The starting design is an antibody Fv that sits against a DUF5615 domain-containing protein from Planctomycetota, with its heavy CDR3 lodged between a helix and the target's last strand. The poses and binding verdicts that follow are all computed predictions, and none has been measured.

Target sequence: MRTVIRFHLDENMPKAVAEGLRLRGRDVTTTNEVGLLGASDPEQLSFAHKNGRVIVTQDDDLLTLAAEGSEHSGIVFWTAKRAMGQLIKELDALCYELSAKDMLGQIRFL

Starting design: VH: QVQLVQSGAEMKKPGASVKVSCKASGYIFENHLIHWVRQAPGQGLEWMGWIFPLIDIPNYAQKFQDWVTMTRDTSINTAYMELRLRSDDTAVYYCARARPRLAFYSIFDWGQGTLVTVSS VL: DIQMTQSPSFLSASVGDRVTITCRASQGVSSFLAWYQQKPGKAPKLLIYAASTLQRGVPSRFGGSGSGTEFTLTISSLQPEDFATYYCQQILRNPYTFGPGTKVEIK

Numbering runs sequentially along each chain; antibody residues are marked heavy or light, and the rest are the target's. Heavy Leu102 nestles among Val76, Glu90, Leu91, Arg108, Phe109 and Leu110, while heavy Arg101 forms a salt bridge with Glu90. Heavy CDR2 covers Leu63, Phe77, Thr79 and Phe109. On the other flank, light Phe32 rests on Leu98, and light Arg93 hydrogen-bonds to the backbone of Lys101, Asp102 and Leu104.

The first design is heavy P100Q/L102W, replacing a proline whose backbone bonds to Arg82 and the leucine between helix and strand. It is predicted to be very harmful. No reliable pose emerges, so there are no new contacts to inspect. Tryptophan may overfill the leucine's site, or the loop may need proline's stiffness.

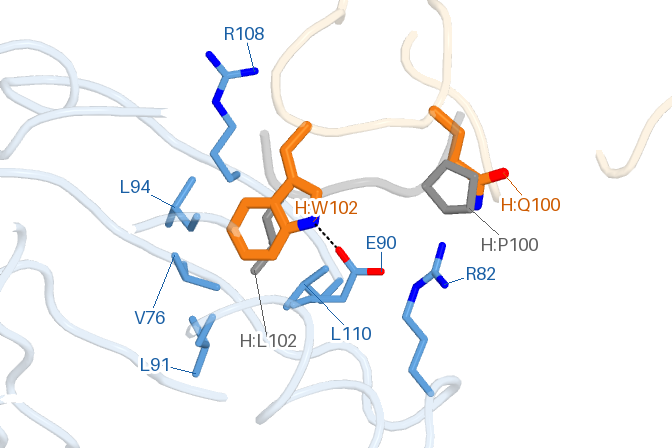
Heavy P100Q/L102W near Arg82, Glu90 and Leu110, with old side chains gray, new ones orange and target residues blue. The close-ups each come from a single predicted structure, whose polar contacts are dashed; some don't hold up in repeat predictions, and the text doesn't count them.

Next, heavy N31D/F52Y comes with light N94T. Heavy Asn31 grazes Lys81 and Arg82, heavy Phe52 lies against Thr79 and Phe109, and light Asn94 has no lasting partner. The combination is predicted to be helpful and becomes the working design. Heavy Asp31 forms a salt bridge with Lys81, heavy Tyr52 preserves the ring's packing, and light Thr94 takes over a backbone bond to Gln106 from light Leu92. Light Ile91 also gains a backbone bond to Arg108. Charge pairing plausibly contributes, though its share cannot be separated out.

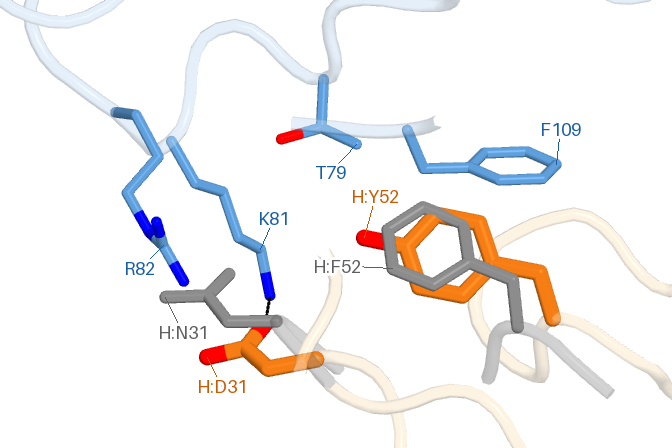
Heavy N31D/F52Y with Thr79, Lys81, Arg82 and Phe109.

Heavy I57N/L102F with light L92F alters three aliphatic residues. Heavy Ile57 touches Asp60 and Leu63, heavy Leu102 fills its pocket, and light Leu92 meets Leu98 and Asp102 while bonding through backbone to Arg108. These mutations are predicted to be severely harmful, and the complex cannot be placed with confidence. A rigid ring may fit the pocket poorly, but either of the other changes could be responsible.

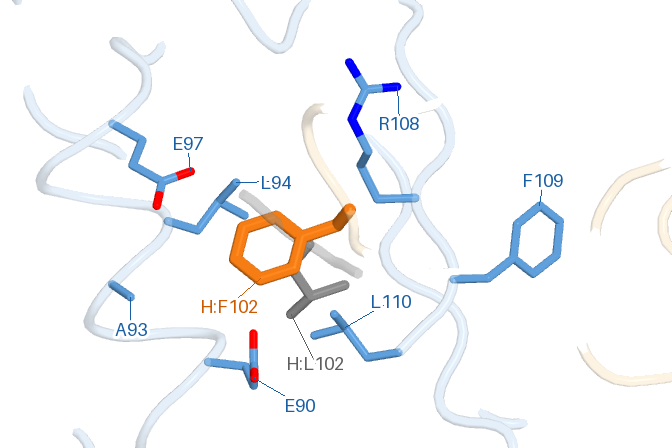
Heavy L102F among Glu90, Leu94, Arg108 and Leu110.

Light L92F/R93H changes that same light leucine along with the arginine that holds the backbone of Lys101, Asp102 and Leu104. The pair is predicted to be very harmful. Light Phe92 keeps Asp102 but loses Leu98 and Arg108, and light His93 engages only Gln106. Backbone bonds from light Ile91 and light Thr94 also disappear, suggesting that the whole loop sits less well.

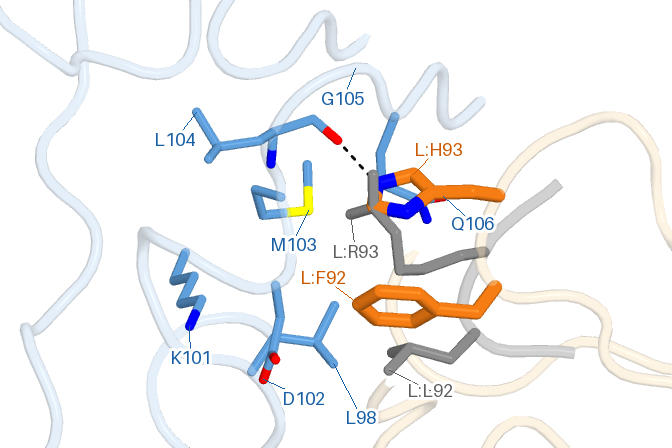
Light L92F/R93H beside Leu98, Asp102, Leu104 and Gln106.

Light S31K replaces a serine that just brushes Glu97. Predicted to be helpful, it joins the working design. The lysine finds no consistent partner, so the contacts do not explain the gain; longer-range attraction to Glu97 is one possibility.

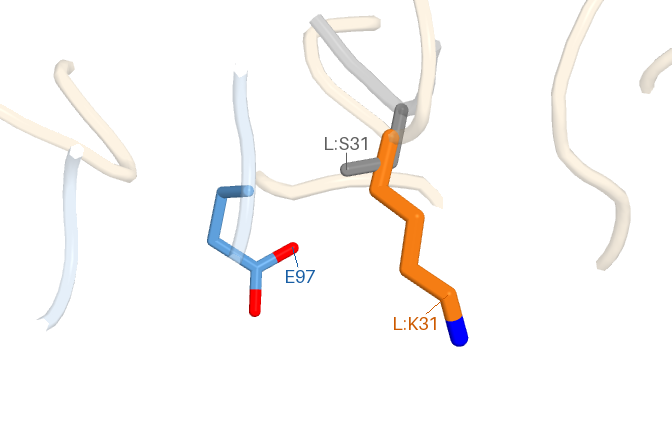
Light S31K and the target's Glu97.

In heavy P100R, the outgoing proline rests on Phe109 and makes a backbone bond to Arg82. The mutation is predicted to be harmful. Arginine retains that bond and touches Leu110, but brings its charge close to Arg82, and several heavy CDR2 contacts slip. Losing proline's constraint on the loop may be the cost, perhaps compounded by repulsion.

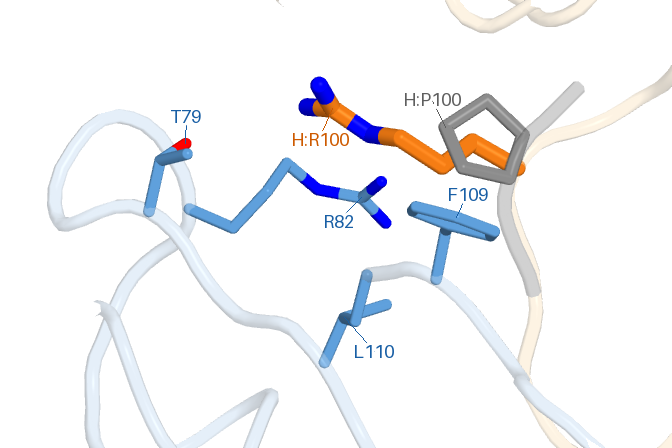
Heavy P100R with Thr79, Arg82, Phe109 and Leu110.

Heavy Y52I with light S30R/R93M removes the ring on Thr79 and Phe109, a serine bonded to the Glu97 backbone, and the backbone-binding arginine. This design is predicted to be strongly harmful. Heavy Ile52 loses Thr79, and light Arg30 pairs with Asp102 but approaches the like-charged Arg2. Light Met93 merely leans on Gln106; its inability to donate arginine's hydrogen bonds is a likely part of the loss.

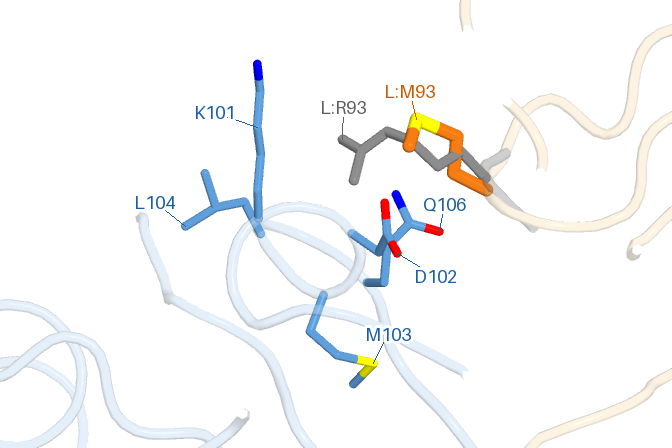
Light R93M near Lys101, Asp102, Leu104 and Gln106.

Heavy L33M and light L92M exchange two leucines, the first on Phe109 and the second on Leu98 and Asp102. Together they are predicted to be very harmful. Light Met92 retains the old contacts, whereas heavy Met33 lets go of Phe109. More flexible side chains may pack less firmly, though so small a contact change hardly accounts for so large a drop.

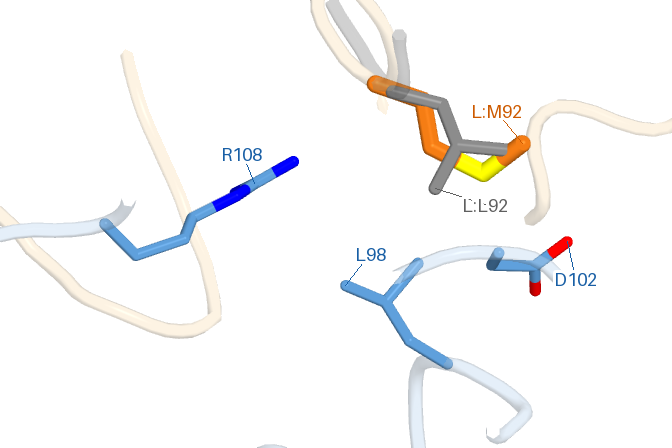
Light L92M with Leu98, Asp102 and Arg108.

Heavy A103I with light L92V enlarges an alanine that skims Glu90 and Glu97 and shortens the leucine on Leu98 and Asp102. The pair is predicted to be helpful, and both mutations are carried forward. Heavy Ile103 now lies on Ala93 and Leu94, light Val92 keeps the leucine's contacts, and light Ser30 adds a hydrogen bond to Glu97. Covering that nonpolar helix surface is an appealing explanation, although neither mutation is tested alone.

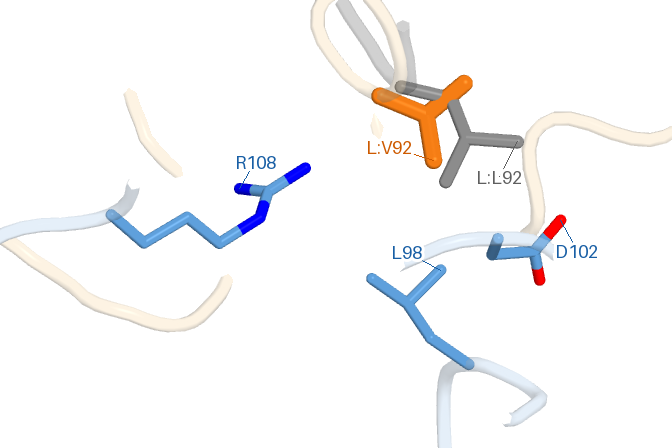
Light L92V with Leu98, Asp102 and Arg108.

Light V92W/R93Q replaces the new valine on Leu98 and Asp102 and the arginine bonded to the target backbone. The result is predicted to be very harmful. Light Trp92 keeps the valine's partners and adds a backbone bond to Gln106, but light Gln93 only grazes Gln106. Glutamine probably lacks the reach and charge to hold several backbone carbonyls.

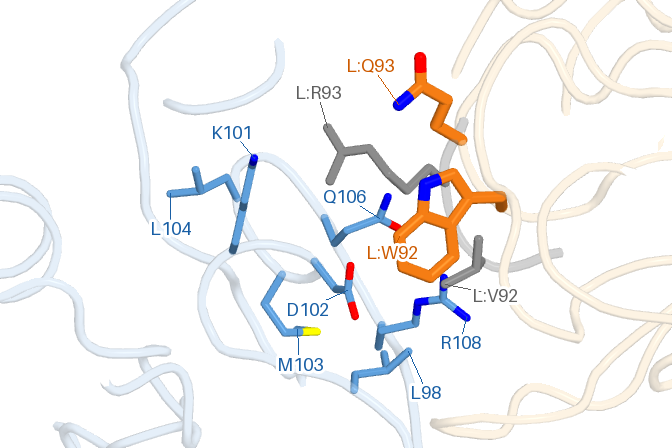
Light V92W/R93Q beside Leu98, Asp102, Gln106 and Arg108.

Heavy L33F/F104P comes with light K31R. Beforehand, heavy Leu33 touches Phe109, heavy Phe104 has no stable contact, and light Lys31 scarcely reaches Glu97. The set is predicted to be harmful. Heavy Phe33 stays on Phe109, heavy Pro104 meets Leu98, and light Arg31 pairs with Glu97. However, heavy Arg101 loses its packing against Glu90 and its main-chain bond to Phe109, perhaps because the added proline reshapes the loop.

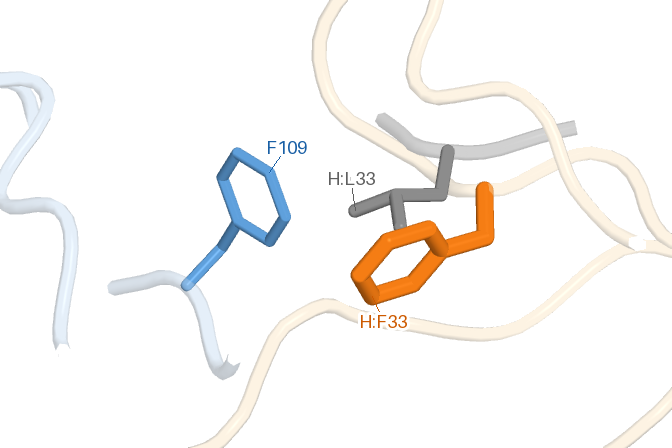
Heavy L33F next to Phe109.

With heavy D31G/Y52Q, the residues replaced are the aspartate paired with Lys81 and the tyrosine on Thr79 and Phe109. This is predicted to be severely harmful. Glycine makes no lasting contact, and glutamine retains only Phe109. Giving up both the salt bridge and the broad aromatic face probably loosens this edge of the interface.

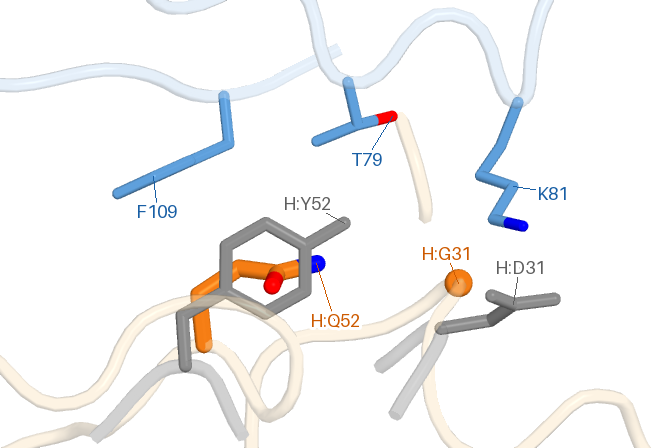
Heavy D31G/Y52Q with Thr79, Lys81 and Phe109.

Heavy N59G and light S30G remove an asparagine that brushes Ile107 and a serine hydrogen-bonded to Glu97. They are predicted to be harmless but bring no gain, so the working design stands. Neither glycine makes appreciable contact, which suggests that these polar interactions are worth little, perhaps because water can replace them.

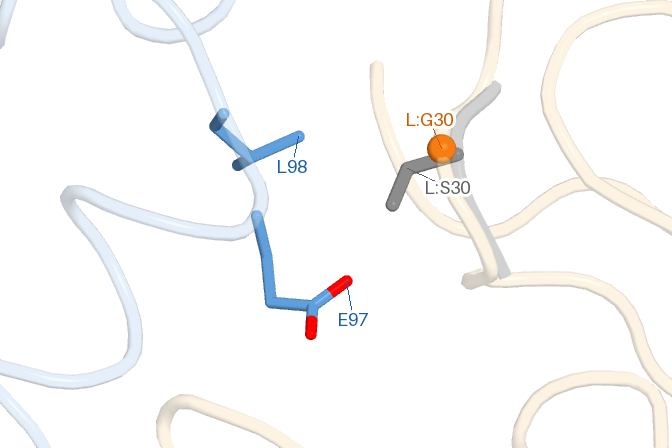
Light S30G near Glu97 and Leu98.

Heavy P100R/L102G changes the proline, now against Phe109 and Leu110, and the pocket leucine. The design is predicted to be harmful. Heavy Arg100 forms a salt bridge with Glu90 but sits close to Arg82, while heavy Gly102 only skims Glu90 and Leu110. An emptied pocket should cost something, yet heavy P100R is already unfavorable alone, so glycine's share is uncertain.

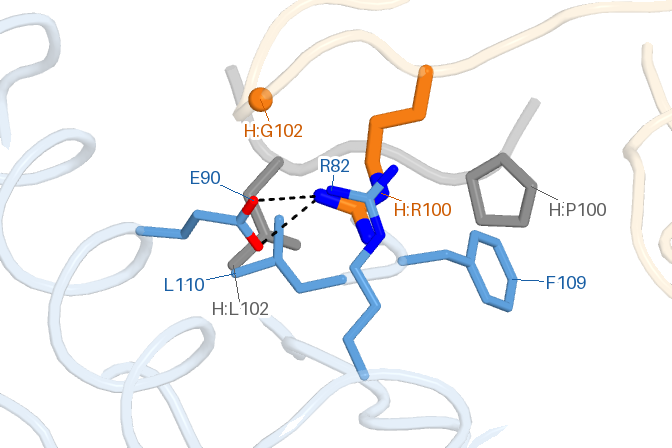
Heavy P100R/L102G near Arg82, Glu90, Phe109 and Leu110, with the old binder superposed on the new pose.

Heavy Y52K/I55Y replaces the tyrosine on Thr79 and Phe109 and an isoleucine surrounded by Asp60, Leu63, Phe77 and Phe109. It is predicted to be very harmful and yields no trustworthy pose. A charge and a bulkier ring may both be hard to accommodate on this largely nonpolar patch.

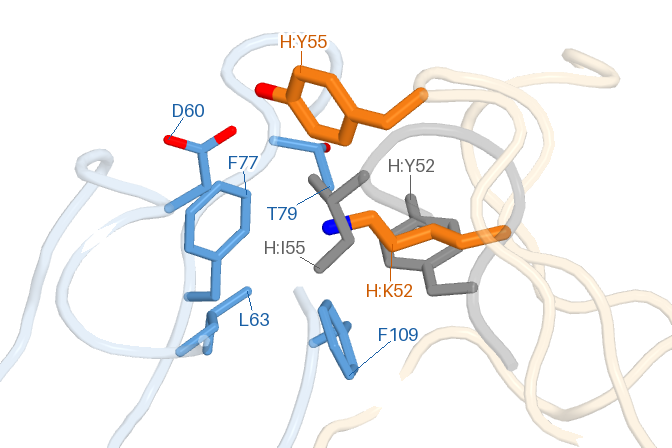
Heavy Y52K/I55Y among Asp60, Leu63, Phe77, Thr79 and Phe109.

Heavy L54R swaps a leucine lying against Thr79 and Lys81. The change is predicted to be harmless, with no advantage, and is not kept. Arginine maintains the Thr79 contact despite the like charge of Lys81, possibly because both flexible side chains can turn toward solvent.

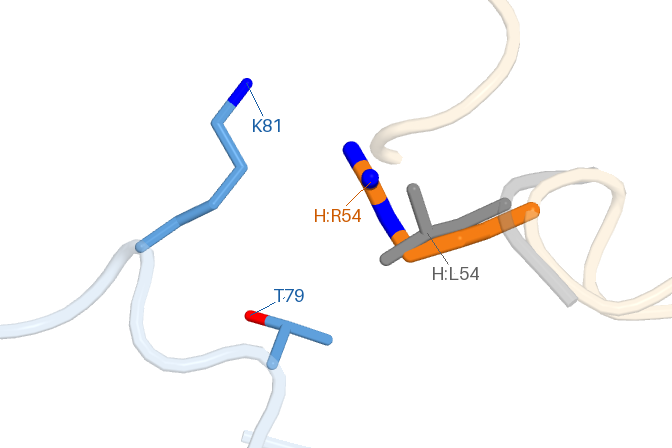
Heavy L54R beside Thr79 and Lys81.

Heavy D31V/I57V with light G28N alters the aspartate paired with Lys81, the isoleucine on Asp60, Leu63 and Thr64, and a glycine glancing off Asp102. These mutations are predicted to be strongly harmful. Heavy Val31 touches Lys81 without balancing its charge, heavy Val57 reaches only Leu63, and light Asn28 has no steady partner. The lost salt bridge and thinner packing are both plausible causes.

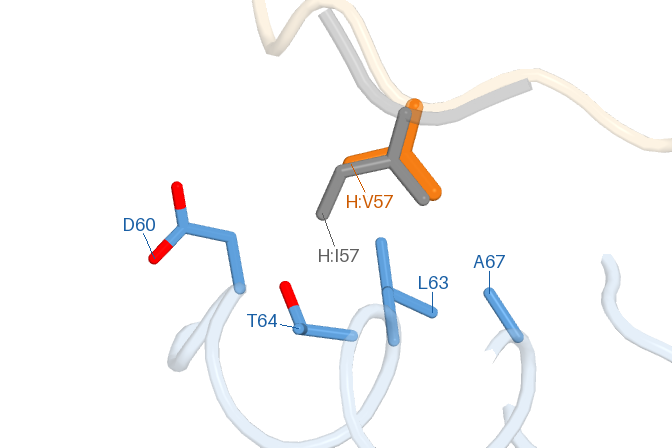
Heavy I57V with Asp60, Leu63, Thr64 and Ala67.

Heavy E30T/P100R with light V92A replaces a glutamate without stable contacts, the proline on Phe109 and Leu110, and the valine on Leu98 and Asp102. The combination is predicted to be very harmful. Heavy Thr30 grazes Lys81, and heavy Arg100 keeps the proline's packing while adding hydrogen bonds with Arg82 and Leu110. Light Ala92 loses its packing, and light Arg93 releases Lys101 and Asp102. Alanine may be too small to support its neighbor, on top of any cost of removing the proline.

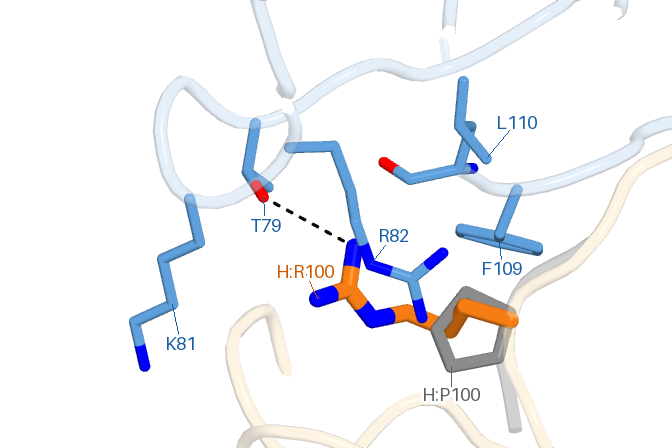
Heavy P100R near Lys81, Arg82, Phe109 and Leu110.

The best design overall carries heavy N31D/F52Y/A103I and light S31K/L92V/N94T. It is predicted to be far better than the start, with a confidently modelled interface.

Final design: VH: QVQLVQSGAEMKKPGASVKVSCKASGYIFEDHLIHWVRQAPGQGLEWMGWIYPLIDIPNYAQKFQDWVTMTRDTSINTAYMELRLRSDDTAVYYCARARPRLIFYSIFDWGQGTLVTVSS VL: DIQMTQSPSFLSASVGDRVTITCRASQGVSKFLAWYQQKPGKAPKLLIYAASTLQRGVPSRFGGSGSGTEFTLTISSLQPEDFATYYCQQIVRTPYTFGPGTKVEIK

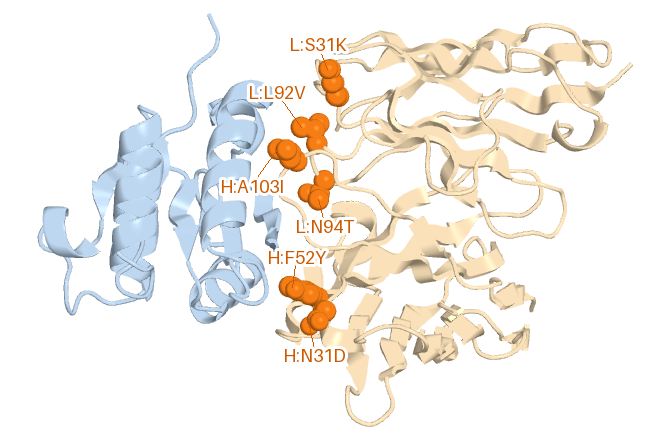
The final complex, with the target pale blue, the binder pale orange and side chains that differ from the start as orange spheres.

The predictions favor a binder that surrounds the target's last strand, especially Phe109, with well-fitted nonpolar side chains. That means proline at heavy 100, leucine in the pocket at heavy 102, an aromatic ring at heavy 52, and branched aliphatic residues at heavy 33, 55 and 57. Isoleucine at heavy 103 extends the packing onto Ala93 and Leu94.

Around this core, they favor aspartate at heavy 31 for Lys81, arginine at heavy 101 for Glu90, and arginine at light 93 for the backbone of Lys101, Asp102 and Leu104. Valine or leucine suits light 92, where the loop makes backbone bonds to the strand, and lysine is preferred to serine at light 31. Heavy 54, heavy 59 and light 30 appear more forgiving.

The changes to avoid are arginine at heavy 100, aromatic bulk at heavy 102 or light 92, and loss of the heavy 52 ring, the heavy 31 acid or the light 93 arginine. Only the first is tested alone, so the rest are inferences from combined mutations.